Antibody Fv recognition of A-type ATP synthase subunit F

Target, subunit F from Methanococcus maripaludis: MRIGVVGDPDVVVGFRLAGLTDVYEVKSPEQAAKAIEELNNNSEIGLIITTERIGEQIRDSISGVKKIVVEVPDKNGPIVRENDPVKVLVRNAVGVDIK

Starting Fv: VH: QVQLVQSGAEVKKPGSSVKVSCKASGGTFRNLVLSWVRQAPGQGLEWMGWIIVLVGMANYAQKFQGRVIITADESSNTAYMELNSLKSEDTAVYYCAKEPSKRDGETLYIDLNLPSIWGQGTMVTVSS VL: DIVLTQTPLSLPVSLGDQASISCRSSQSLLSEYGSTRLHWYLQKPGQSPKLLIYKVSNRFSGVPDRFSGSGSGTDFTLKISRVEAEDLGVYFCSQSVSISSVTFGAGTKLELK

Binder residues carry H: for the heavy chain or L: for the light chain, and target residues have no prefix. Numbering is sequential along each chain, not by an antibody scheme.

The site centres on the target strand V69 to V72. In CDR-H3, H:L108 and H:I110 form backbone hydrogen bonds with it, while H:Y109 lies against R59, I62 and V69. CDR-H2 covers the hydrophobic I3, L47 and I68. The light chain meets a more polar surface around E52, R53 and N76.

All structures and outcomes here express a prediction model's view of the interface, not laboratory measurements. Each step edits the current lead, initially the starting Fv, and is compared with it.

1. H:K102W with L:V97T ranks higher and becomes the current lead. The lysine had no stable partner, whereas the tryptophan grazes R59. L:T97 trades packing against N76 for light contact with P73 and D74, and H:D104 settles against R59. Removing a positive charge near that arginine may help, though neither edit is tested alone.

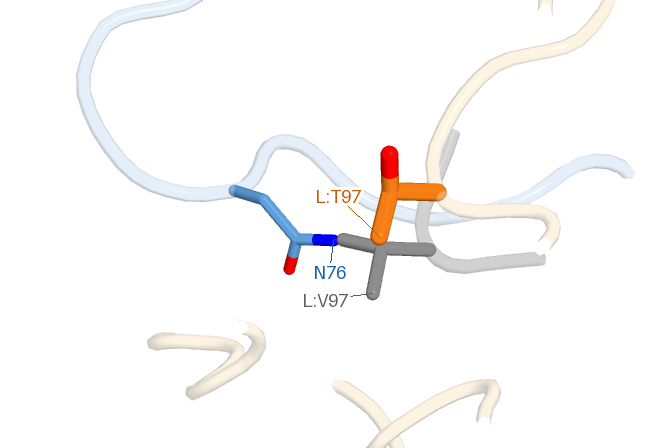
L:V97T beside N76, with the old side chain gray, the new one orange and the target blue. These views use one predicted model apiece and draw its polar contacts as dashes; the discussion ignores those that don't recur across predictions.

2. H:M57L, H:E106D, H:Y109W and L:Y33D come out far behind in the prediction and are dropped. The variant cannot be placed reliably, so its contacts are unknown. One possible cause is the aspartate replacing L:Y33, whose ring lay against R53 and the acidic D74.

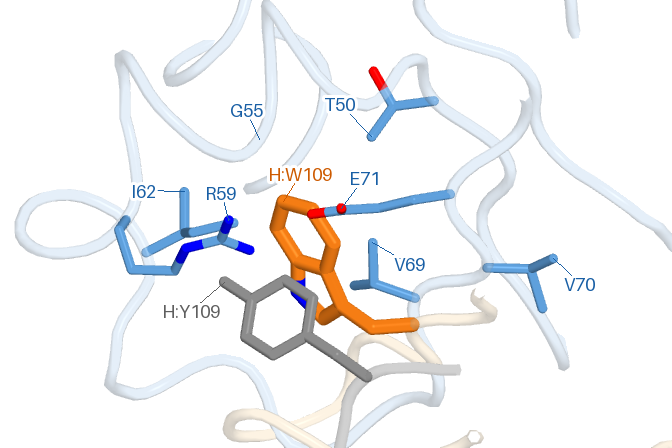
H:Y109W laid onto the earlier pose, near R59, I62, V69 and E71.

3. H:E106D, H:Y109W, H:D111S and L:R37N come out ahead, and all are kept. In a shifted pose, the larger ring of H:W109 retains the tyrosine's partners and adds G55, while H:S111 removes an acid beside E71. These changes plausibly outweigh the salt bridges that H:E106 made with K66 and L:R37 with E52. The two edits shared with step 2 are evidently tolerable here.

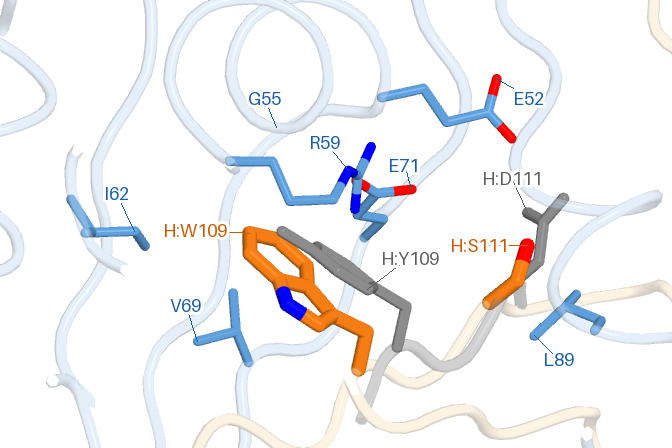
H:Y109W and H:D111S near G55, R59, I62 and E71, with the old binder laid onto the new pose.

4. With H:W102K, H:W109R, L:N37R and L:S100T, the design ranks lower and the current lead stands. The pose shifts, H:R109 pairs with E71, and L:R37 regains E52, while L:T100 finds no partner. However, H:K102 and H:R109 both sit near R59, so repulsion and lost aromatic packing may outweigh the added salt bridges.

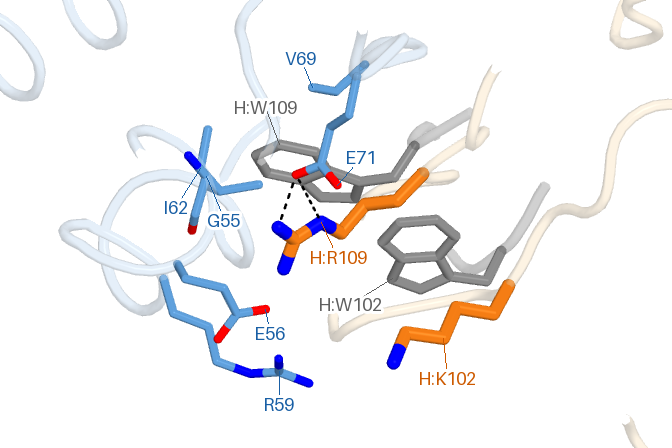
H:W109R and H:W102K near R59, I62 and E71, with the old binder overlaid on the new pose.

5. H:L108I and H:S111Y rank far lower and are discarded. The isoleucine keeps I68 and the backbone bond to V69, adding another to K67. The tyrosine rests on E71, which serine only brushed. The pose moves, but these contacts do not explain so large a loss.

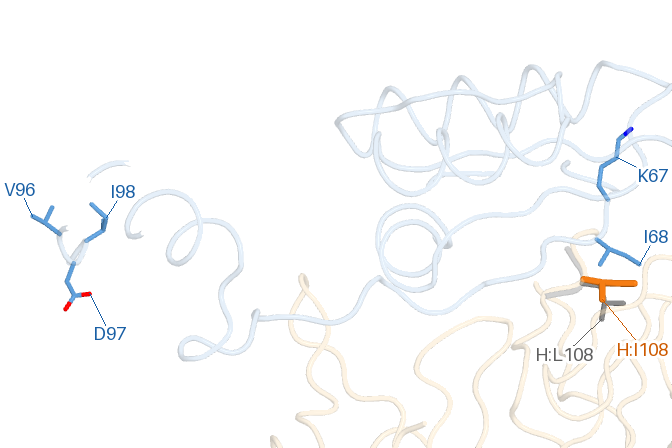
H:L108I beside K67 and I68.

6. H:V55I, H:W102I, L:E32V and L:N37G fall well behind the current lead. As the pose shifts, H:I55 reaches beyond I3 to M1 and L47, and L:V32 removes an acid near D8 and D10. Yet H:I102 loses the light contact with R59 and E71, and L:G37 that with E52 and P73. No single cause stands out.

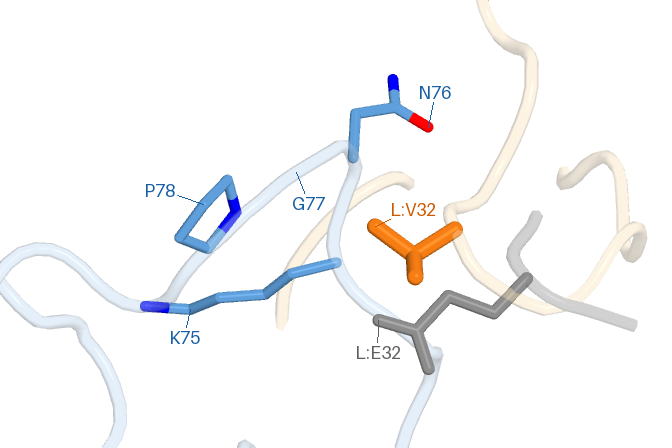
L:E32V near K75, N76 and G77, with the old binder laid onto the new pose.

7. The set H:T28D, H:W109Q, L:K55L and L:T97V ranks far lower and is not kept. No dependable pose emerges. The edits remove both the ring spanning G55, R59, I62, V69 and E71 and the L:K55 salt bridge to E52, and either loss could matter.

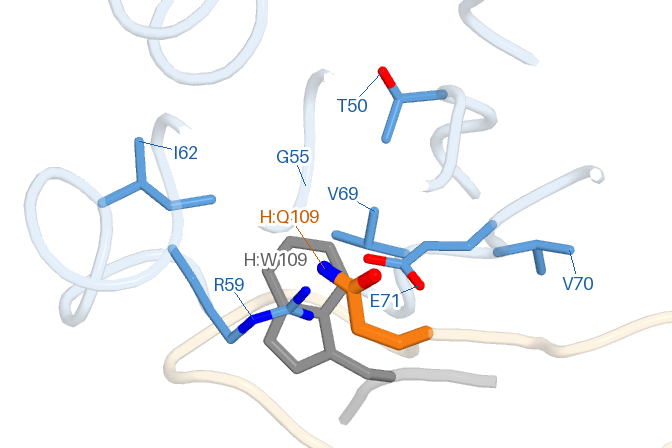
H:W109Q laid onto the earlier pose, among G55, R59, I62, V69 and E71.

8. H:G105A and L:S35R come out far behind, leaving the current lead in place. Where serine had no stable contact, L:R35 lies against R53 and forms salt bridges with E56 and D74. But the pose shifts, H:A105 loses a faint contact with S63, and H:T107 loses a hydrogen bond to V65. The new pairings may come at the expense of CDR-H3's fit, or the loop may need glycine's flexibility.

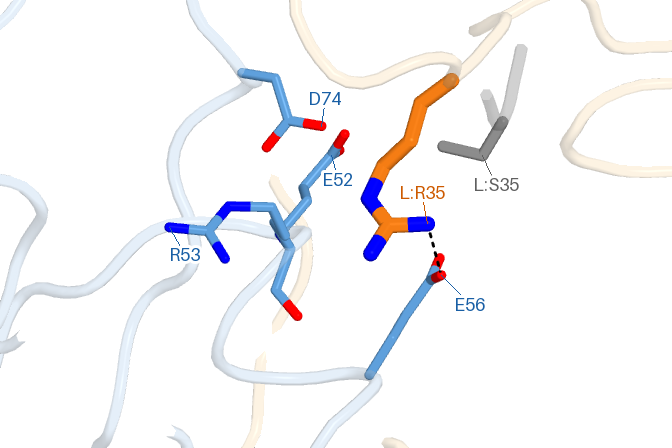
L:S35R near R53, E56 and D74, with the old binder overlaid on the new pose.

9. H:I52Q with L:S98F ranks far lower and is set aside. The original residues only skimmed L47 and P73, respectively, and the variant's placement is uncertain. A polar amide beside L47 or a bulky ring beside P73 could be at fault, but both ideas are conjecture.

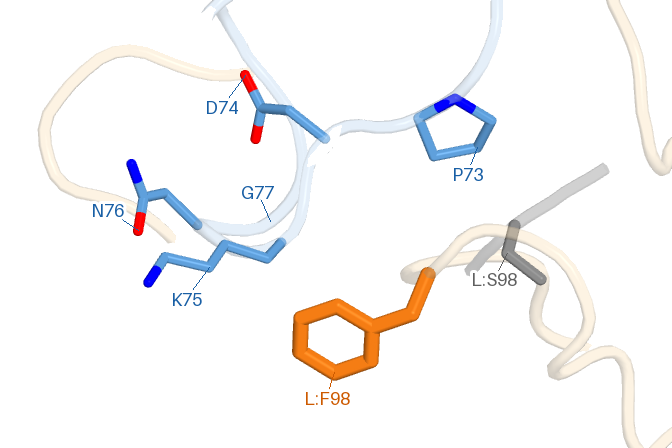
L:S98F beside the target loop from P73 to G77.

10. H:P100K and L:E32R come out ahead, giving a new current lead. The glutamate sat near the like charges of D8 and D10, whereas L:R32 forms a salt bridge with D10 and keeps the backbone bond to K75. Charge reversal is the visible explanation, although H:K100, which like the proline has no stable contact, could act indirectly.

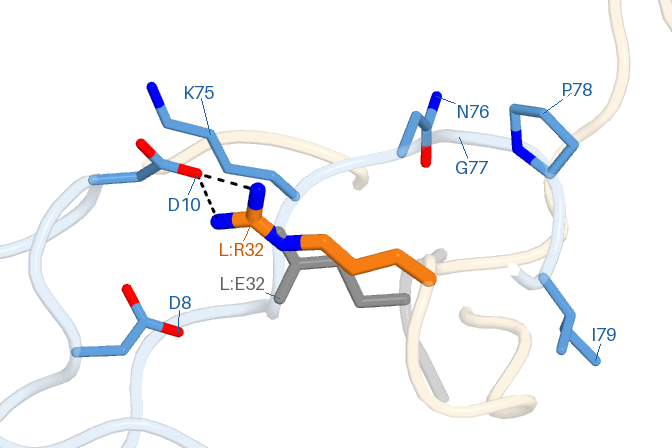
L:E32R with D8, D10 and K75.

11. H:L54F, H:M57V, L:S31W and L:G34I rank lower and are dropped. H:F54 exchanges M1 and L47 for G46 and I68, and H:V57 leaves I3 for L89 and N92. L:W31 moves from D74 to K75, while L:I34 just reaches E56. Thinner coverage of the hydrophobic patch around I3 may contribute.

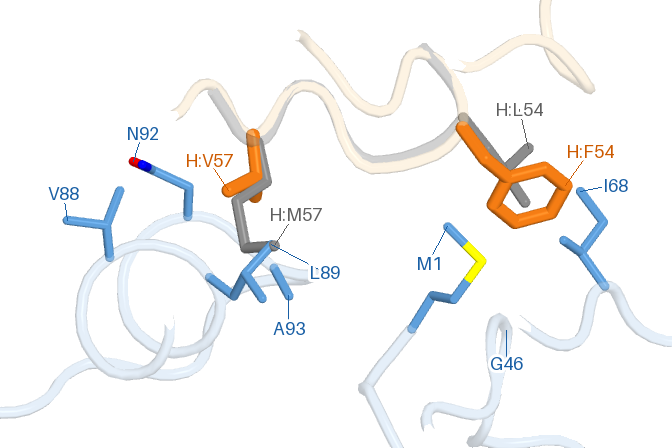
H:L54F and H:M57V near G46, I68, L89 and N92, with the old binder laid onto the new pose.

12. The prediction puts H:I110P, L:S28T, L:L29V and L:L30K far behind the current lead. No reliable pose is found. H:I110 touched I68 and paired its backbone with V69 and E71. Proline lacks the amide hydrogen such pairing uses, making it the likeliest cause, though the light-chain edits near N76 and G77 may share the blame.

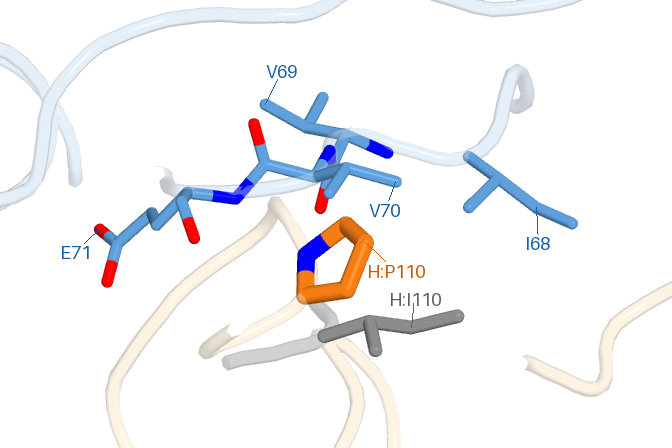
H:I110P laid onto the earlier pose, alongside I68 to E71.

13. L:L30V and L:S100T rank about level, so the current lead stays. L:V30 loses the backbone bond to G77, L:T100 remains out of contact, and L:Y33 loses its hydrogen bond to D8. Both bonds appear dispensable.

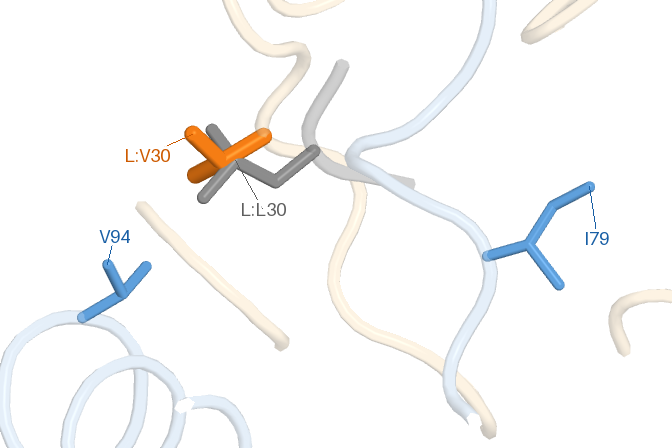
L:L30V with I79 and V94.

14. H:R30K, H:I52T, L:S31T and L:Y33E come out behind and are not carried forward. H:K30 still grazes I68, and H:T52 meets L47 more fully. L:T31 and L:E33 both lose D74, and the bond to D8 goes too. As in step 2, an acid replacing L:Y33 may be unwelcome near the target's aspartates.

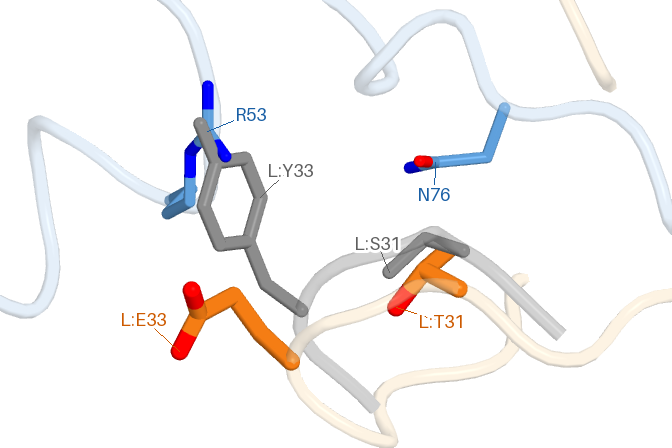
L:Y33E and L:S31T near R53 and N76, with the old binder overlaid on the new pose.

15. H:D104E and L:Y33Q leave the ranking essentially unchanged and are not adopted. H:E104, like the aspartate, lies against R59 and near D60. L:Q33 gives up the bond to D8 but keeps R53 and D74, suggesting that a neutral polar side chain can stand in for the ring.

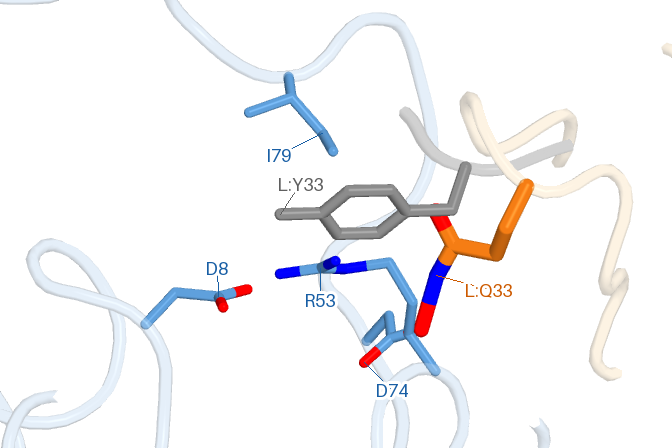
L:Y33Q with D8, R53 and D74.

16. H:L54T, L:L29I, L:L30Y and L:R32N roughly tie with the current lead, which is retained. H:T54 keeps L47 but not M1, L:I29 gains a hydrogen bond to N76, and L:Y30 loses the one to G77. L:N32 lets go of both D10 and K75. Step 10 may therefore owe more to removing an acid than to forming a salt bridge, although removal did not rescue step 6.

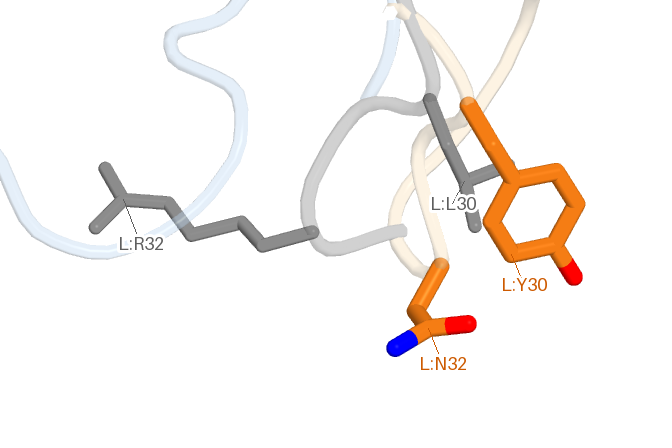
L:R32N and L:L30Y, with the old binder laid onto the new pose and no target residue close enough to draw.

17. H:W102K with H:W109Y ranks lower, so both tryptophans stay. H:K102 no longer brushes R59 or E71, and H:Y109 keeps R59, V69 and E71 but loses G55 and I62. H:T107 also loses its backbone pairing with V65. This supports the tryptophans as a pair without separating their contributions.

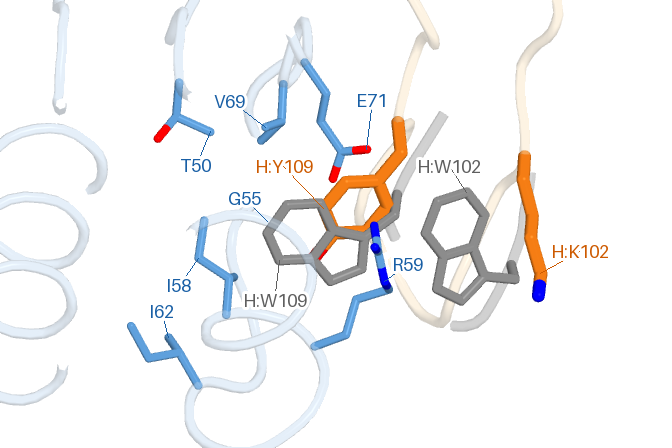
H:W109Y and H:W102K with G55, R59, I62, V69 and E71.

The best design is the one from step 10, which ranks far higher than the start and has a confidently predicted interface. It carries H:P100K, H:K102W, H:E106D, H:Y109W, H:D111S, L:E32R, L:R37N and L:V97T.

Final Fv: VH: QVQLVQSGAEVKKPGSSVKVSCKASGGTFRNLVLSWVRQAPGQGLEWMGWIIVLVGMANYAQKFQGRVIITADESSNTAYMELNSLKSEDTAVYYCAKEKSWRDGDTLWISLNLPSIWGQGTMVTVSS VL: DIVLTQTPLSLPVSLGDQASISCRSSQSLLSRYGSTNLHWYLQKPGQSPKLLIYKVSNRFSGVPDRFSGSGSGTDFTLKISRVEAEDLGVYFCSQSTSISSVTFGAGTKLELK

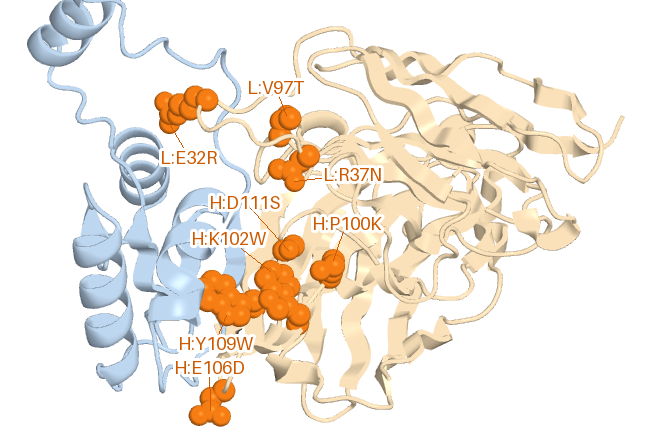
The final complex, with the target pale blue, the binder pale orange and side chains that differ from the start as orange spheres.

The predictions favor a binder whose CDR-H3 pairs with the target strand. H:L108, H:I110 and H:L112 supply backbone bonds to V69 and E71 and lay aliphatic side chains over I68, V70 and V72. Beside them, the preferred arrangement has a large aromatic, H:W109, spanning G55, R59, I62 and V69, with H:W102 nearby. Hydrophobic CDR-H2 residues cover M1, I3 and L47.

On the light chain, the favored design keeps L:K55 opposite E52. Arginine or asparagine serves at L:32, and tyrosine or glutamine at L:33, beside R53 and D74.

The predictions argue against acids at those two positions, positive charges at H:102 and H:109, and proline in the paired strand. Because the edits come in groups, these preferences remain inferences. Extra salt bridges do not by themselves improve predicted binding, and the fit of CDR-H3 appears to matter more.